Engineer: Which surface does this minibinder cover on its target, the UPF0102 protein BIGA_0561 from Bifidobacterium pullorum?

Target: MDAKQLGAAGEAYAAGWLEHHGWRVLSRNWRTRYGELDIVALTPEDLIAFVEVKTRRSLRCGFPQEAVDMRKQANLRRAGVQWLLDPGHRIAHRGVRFDVVSIIVRGGRPLLHHIPGAF

Starting binder: QDRPSESDVSLLFVLMEDRGLRREVRRELRRAGFSEFLEDGDFDFSTLRSMARNPKSYAALAAIASFLLRVLDR

In silico complex, binder last:
């Protein structure tokens, strides 16, 4: 499985995991000139979460580096604003949050670590 | 001015973390005649929270949303 396929598999697993935990996935791979929003979802607490998904095969080092650098944070915030302004995204919510989901893909069930409000 | 949408209010919280956008919004509020919301200095979290709960601020919130749409869609 190449890097593109690994990333897509990780994102699909994350979306399914969130839905299993009561989240409603609103968008996937939503593109702007500032970057791509991997997953946008409504949490069970009625927050819109912008979820960045990081996927690796490294079992030795544990989870992927979960930090998002400051430039990417700024770009993801701009993309999030653009998502909220889209006329097709009139979704009742109480606020917004930026999350990270880190996934290690291995022979068995993937390992997933969810960081609410990562930035 | 009509009540801003929840998305309009949520834009204010995103602005807390983007200094460049805060500066652009401050400039637009001044240009559009909403300077009263800039009197207390920086466009900070307490100011944003106050505006979100104050009907007198709704026109300014709508102006922010319209401005951001123009800036970010360019």
């Amino acid at each position: 499985m190449d890097a593109k396929q690994l990333g897509a598999a990780g994102e699909a697993y994350a979306a399914g995991w969130l839905e299993h935990h009561g989240w409603r996935v609103l968008s996937r791979n939503w593109r702007t000139r500032y970057g791509e929003l991997d997953i946008v979802a409504l949490t069970p607490e009625d927050l819109i979460a912008f979820v960045e998904v990081k996927t690796r095969r490294s079992l030795r080092c544990g989870f992927p580096q979960e930090a998002v650098d400051m430039r990417k944070q700024a770009n993801l915030r701009r993309a999030g604003v653009q998502w909220l302004l889209d006329p097709g995204h009139r979704i009742a919510h109480r606020g917004v949050r930026f999350d990270v989901v880190s996934i290690i893909v291995r022979g068995g069930r993937p390992l997933l670590h969810h960081i609410p409000g990562a930035f | 001015q009509d009540r801003p949408s929840e998305s309009d209010v949520s834009l204010l919280f995103v602005l807390m973390e983007d200094r460049g956008l805060r500066r652009e919004v401050r400039r637009e509020l001044r240009r559009a005649g909403f300077s009263e919301f800039l009197e207390d200095g920086d466009f900070d979290f307490s100011t944003l929270r106050s505006m979100a709960r104050n009907p007198k601020s709704y026109a300014a919130l709508a102006a922010i949303a319209s401005f951001l749409l123009r800036v970010l869609d360019r």

Analyst: Mainly a target helix carrying charged R77 and R78, polar Q82 and hydrophobic V81, L84 and L85, plus loops around Y34 and H93. Binder helices 1 and 4 supply most contacts. All structures here are computer models, and their binding effects are predicted, not measured. Each round alters the parent, the best design so far.

Engineer: What do the swaps L21V and D73H do?

Analyst: L21, in binder helix 2, rests against target R78, while D73, in helix 4, hydrogen-bonds to target Q82. Predicted affinity falls. The variant cannot be placed reliably, and either swap could be responsible.

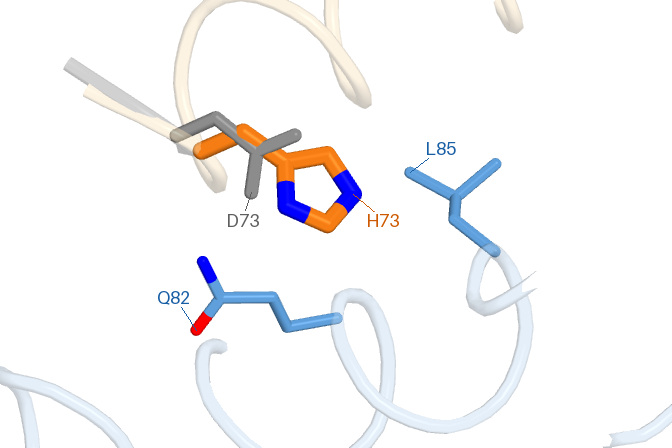
D73H is shown near target Q82 and L85, with the old side chain gray, the new one orange and target residues blue. These views use one predicted model apiece and draw its polar contacts as dashes; a bond that most other predictions lack is treated as absent in the text.

Engineer: And L11M with L72D?

Analyst: In helix 1, L11 contacts target V81, L84 and L85. In helix 4, L72 contacts target Y34, R78 and V81, with a backbone hydrogen bond to Q82. Predicted affinity holds about level, so the parent stays. M11 keeps V81 and L85, and D72 forms a salt bridge with R78, which may offset lost hydrophobic contact.

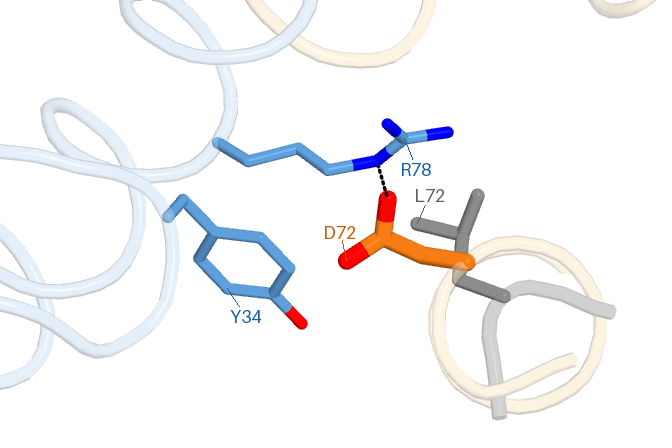
L72D is shown with target Y34 and R78.

Engineer: What about E6G with L72E?

Analyst: Alongside that same leucine, this replaces helix 1's E6, which lies against target H93 and hydrogen-bonds to its backbone. The variant is a poorer predicted binder. Its placement is uncertain, though glycine may loosen the helix.

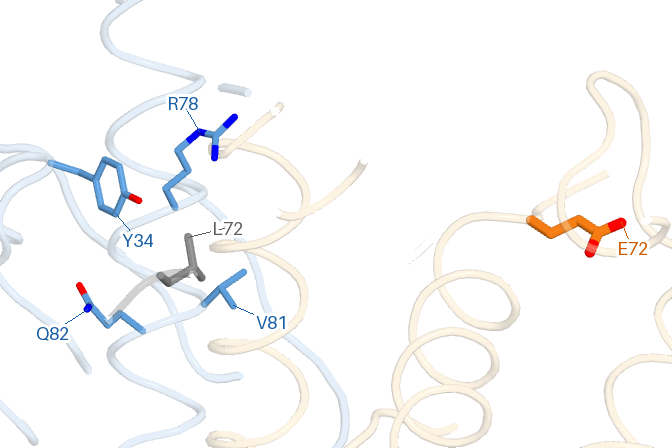
L72E appears with target Y34, R78, V81 and Q82.

Engineer: D18A and L21Y?

Analyst: Both original residues meet target R78, the binder's loop residue D18 through a salt bridge. The pair is predicted to weaken binding. No dependable arrangement emerges, but alanine cannot pair with that charge, a plausible cost.

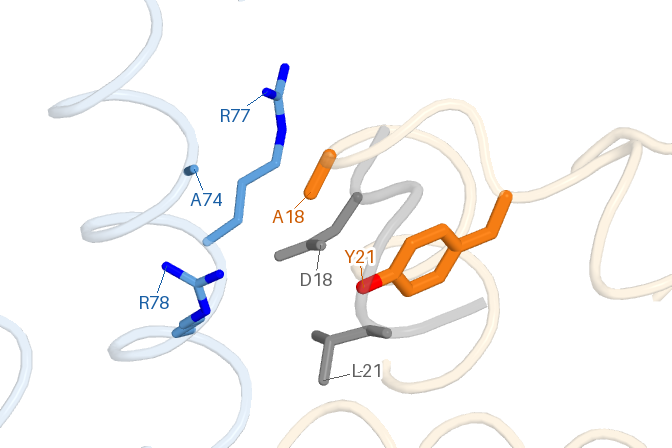
D18A and L21Y appear with target A74, R77 and R78.

Engineer: How about two tryptophans, E17W and L21W?

Analyst: E17, in helix 1, lies against target R77, and L21 against R78. This is expected to be a weaker binder. The new contacts are unresolved; two large rings might crowd the arginines.

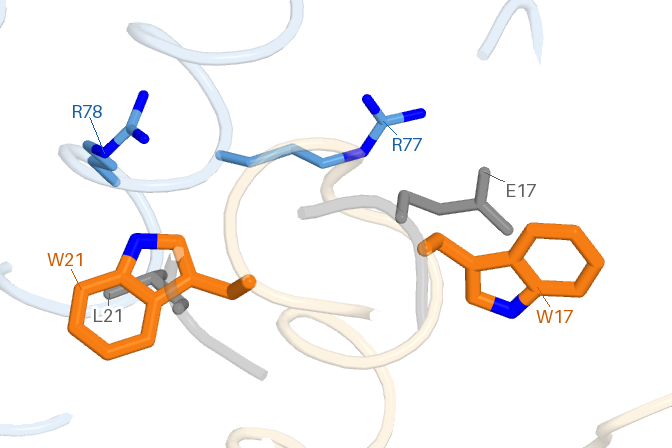
E17W and L21W are shown with target R77 and R78.

Engineer: S7L with D18E?

Analyst: S7, in helix 1, touches target L84, and D18 pairs with target R78. Predicted affinity drops, with no trustworthy pose. Leucine removes a polar group and glutamate moves the charge outward, so either might spoil the fit.

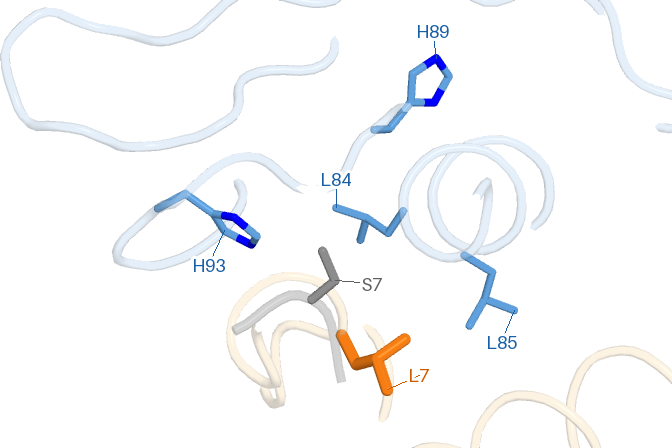
S7L appears with target L84, L85, H89 and H93.

Engineer: What does E6R do alone?

Analyst: It reverses the charge of the residue contacting target H93. Predicted binding is about the same, and the parent stays. R6 still hydrogen-bonds to the H93 backbone, suggesting that this bond matters more than the charge.

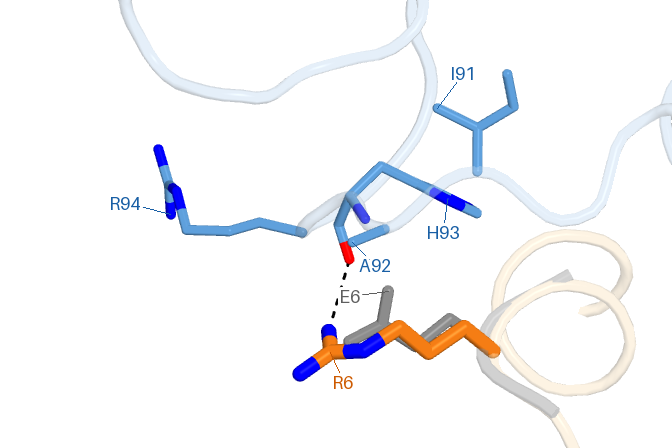
E6R is shown with target I91, A92, H93 and R94.

Engineer: A65H and V71A?

Analyst: Both sit in helix 4, where A65 grazes target L85 and V71 skims target R33 and Y34. Predicted affinity hardly moves, so neither is kept. H65 leans on L85, and binder S10 and V14 gain target V96 and F98 respectively, without evident benefit.

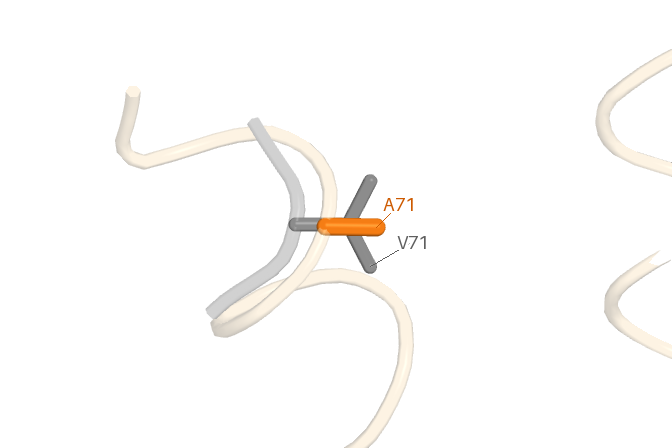
V71A is shown, with no target residue near enough to draw.

Engineer: S7M with L21W?

Analyst: These replace the serine beside target L84 and the leucine beside target R78. The result is a poorer predicted binder. Without a reliable complex, excess bulk at either site is only a guess.

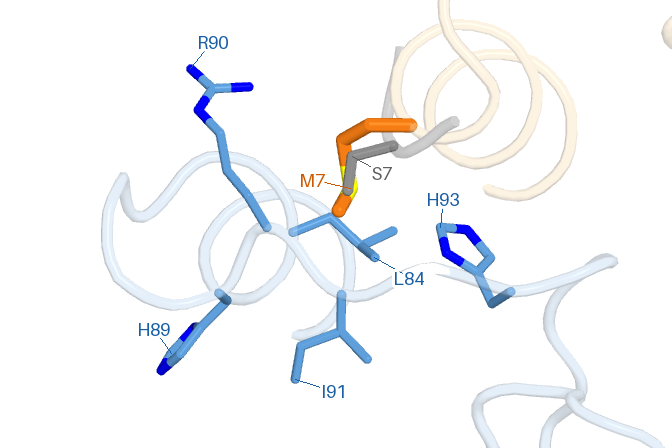
S7M appears with target L84, H89, R90, I91 and H93.

Engineer: And S10Y?

Analyst: S10, in helix 1, hydrogen-bonds to target H93. This swap is predicted to weaken binding. The binder finds no convincing position, perhaps because tyrosine cannot fit where serine's small hydroxyl does.

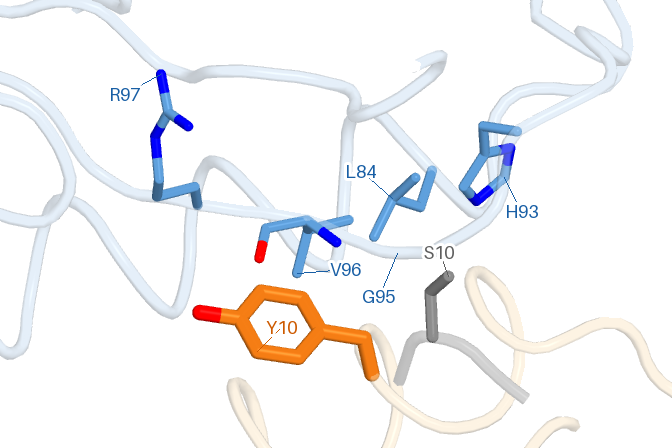
S10Y is shown with target L84, H93, G95, V96 and R97.

Engineer: What happens with S7Q and V14W?

Analyst: S7 touches target L84, while V14, further along helix 1, nestles against target R77 and V81. Predicted affinity falls. The geometry is uncertain; tryptophan may overfill the valine's space, but glutamine could also contribute.

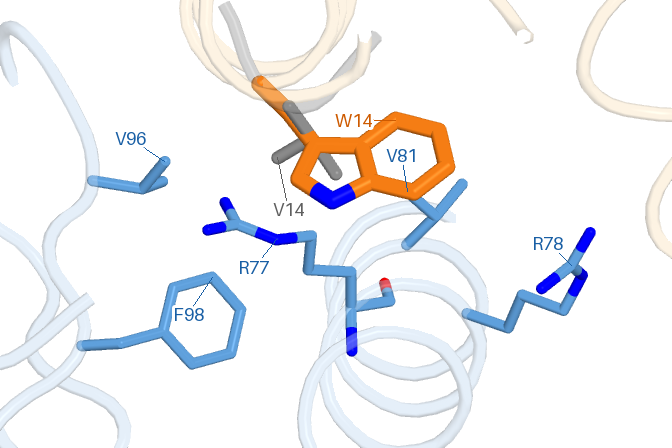
V14W appears with target R77, R78, V81, V96 and F98.

Engineer: L72Y by itself?

Analyst: L72 sits among target Y34, R78 and V81. With tyrosine, the design is expected to be a weaker binder. No clear binding mode emerges, and the rigid ring may suit this site poorly.

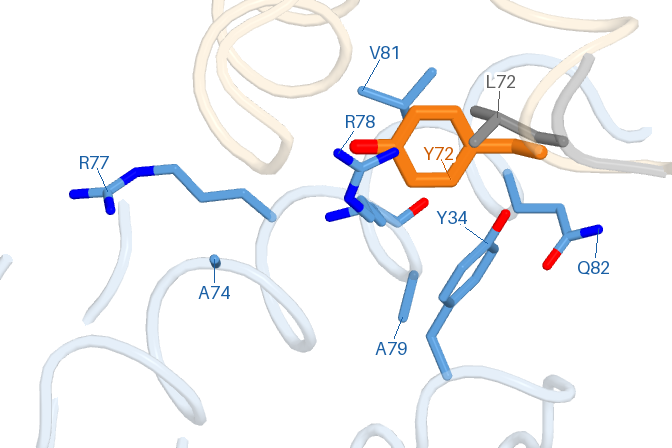
L72Y is shown with target Y34, A74, R77, R78, A79, V81 and Q82.

Engineer: E6Y with L68G?

Analyst: E6 bonds to the target's H93 backbone, and L68, in helix 4, touches target V81. Together the swaps are predicted to weaken binding. New contacts cannot be assigned, though glycine removes a hydrophobic side chain and may destabilize the helix.

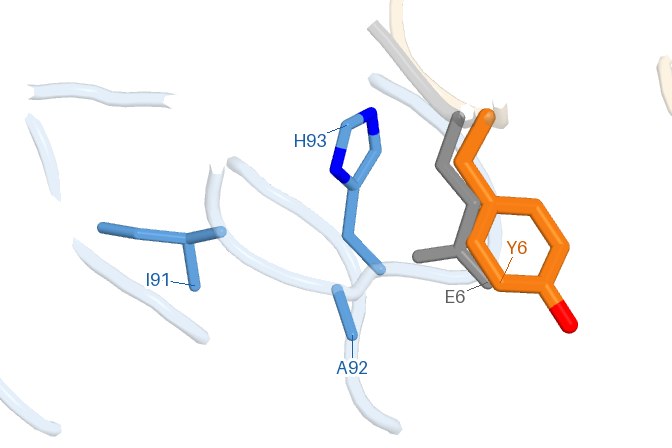
E6Y appears with target I91, A92 and H93.

Engineer: And S7N?

Analyst: This again replaces the serine against target L84. Predicted affinity rises sharply, and the variant becomes the parent. N7 keeps that contact and hydrogen-bonds to the backbones of target L84 and H89. Binder S10 also gains target L84 and V96, and binder V14 gains target F98. Similar gains bring no benefit in earlier rounds, so the amide's bonds are the likelier cause. Leucine and methionine side chains cannot make them and glutamine may be too long, although each of those comes with a second swap.

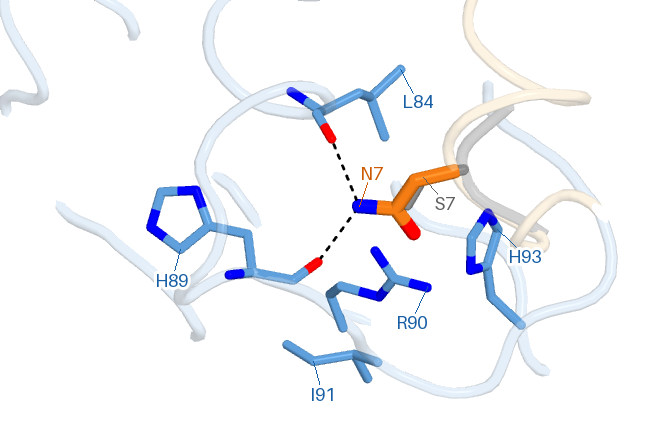
S7N is shown with target L84, H89, R90, I91 and H93.

Engineer: On that parent, what about E17K with L72D?

Analyst: E17 lies against target R77, and L72 in the patch around target R78. This is a poorer predicted binder. K17 still touches R77, while D72 hydrogen-bonds to target Q82 without its earlier salt bridge. Uncompensated loss of leucine's contacts, or positive charge near R77, could explain the decline.

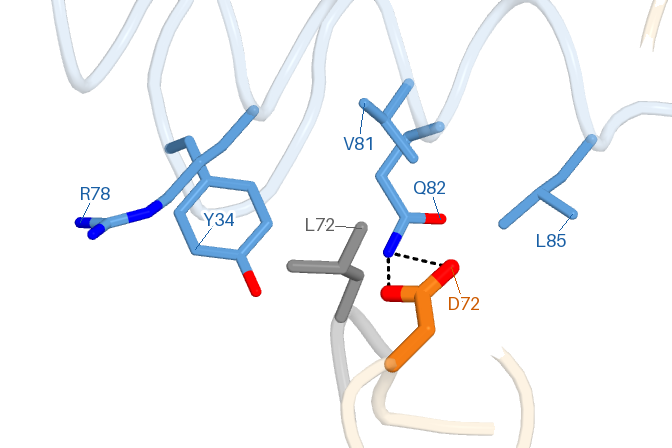
L72D appears with target Y34, R78, V81, Q82 and L85.

Engineer: L21D alone?

Analyst: L21 rests on target R78. Predicted affinity falls steeply, leaving no credible pose. An acid beside arginine looks attractive, but binder D18 already supplies one, and leucine may serve to cover the arginine's hydrocarbon stem or support the binder's fold.

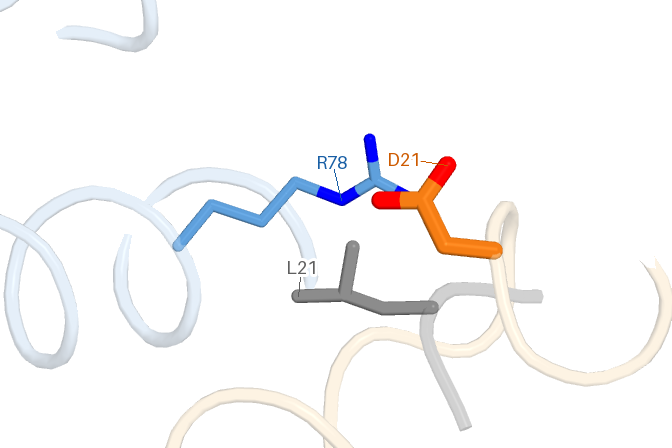
L21D is shown with target R78.

Engineer: A52R and A65K?

Analyst: A52, in helix 3, has no consistent target contact, and A65 only brushes target L85. The pair is predicted to strengthen binding, and both enter the parent. R52 still makes no lasting contact, while K65 lies against L85, despite approaching the like charge of target R90. Lysine's long stem may help, but histidine also reaches L85 without a gain, so the contacts do not settle which swap matters.

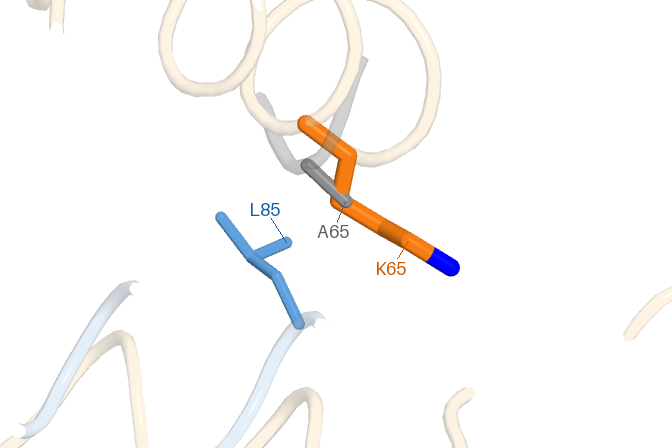
A65K appears with target L85.

Engineer: L11I with D73G?

Analyst: In this parent, L11 contacts target L84 and L85, and D73 hydrogen-bonds to target Q82. The variant is expected to be a much weaker binder. Its position is unresolved; isoleucine's branching may fit badly, or losing aspartate may release the end of helix 4.

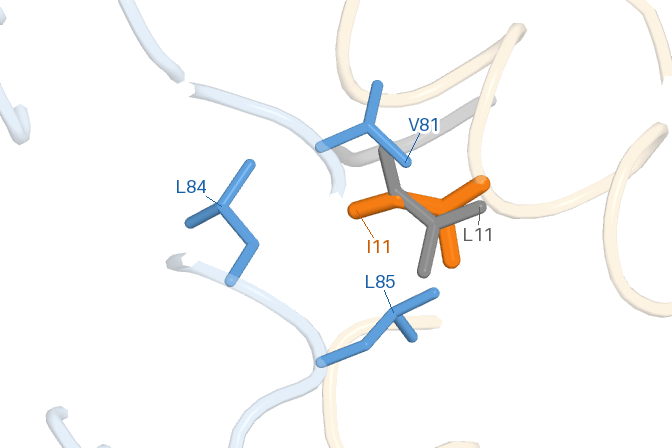
L11I is shown with target V81, L84 and L85.

Engineer: And G20K?

Analyst: G20, in helix 2, scarcely reaches target R78. Predicted affinity is essentially unchanged, so the parent stays. K20 remains just as marginal, probably too peripheral to matter.

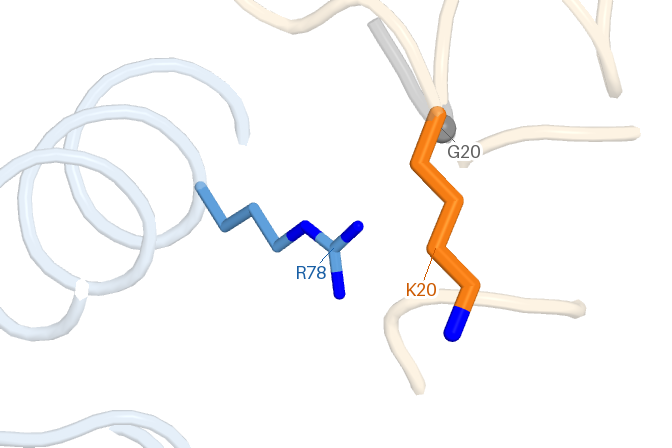
G20K appears with target R78.

Engineer: Which design comes out best overall?

Analyst: The one carrying S7N, A52R and A65K. It is a far better predicted binder than the start, with a confidently modelled interface.

Final binder: QDRPSENDVSLLFVLMEDRGLRREVRRELRRAGFSEFLEDGDFDFSTLRSMRRNPKSYAALAAIKSFLLRVLDR

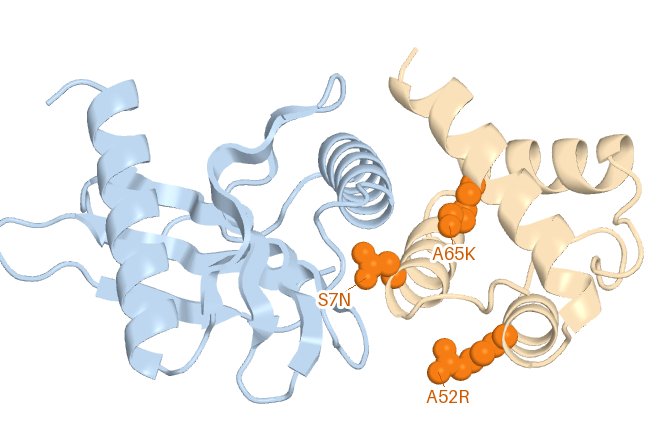
The whole final complex shows the target in pale blue, the binder in pale orange and side chains that differ from the start as orange spheres.

Engineer: So what does this target want from a binder?

Analyst: The predictions most clearly favor asparagine at binder position 7, bonding to the backbone of target L84 and H89. Nearby, they favor small, polar S10 and a hydrogen-bonding residue at position 6, glutamate or arginine, facing target H93. Binder L11, V14, L69 and L72 provide hydrophobic cover around target V81, L84 and L85. Target R78 is best met by acidic D18 alongside aliphatic L21, and target Q82 by polar D73. Binder R52 and K65 are supported only as a pair.

Single swaps argue against tyrosine at binder positions 10 and 72, and strongly against aspartate at 21. Glycine at contact positions and large rings facing the target's arginines also look unfavorable, though that evidence comes from paired swaps.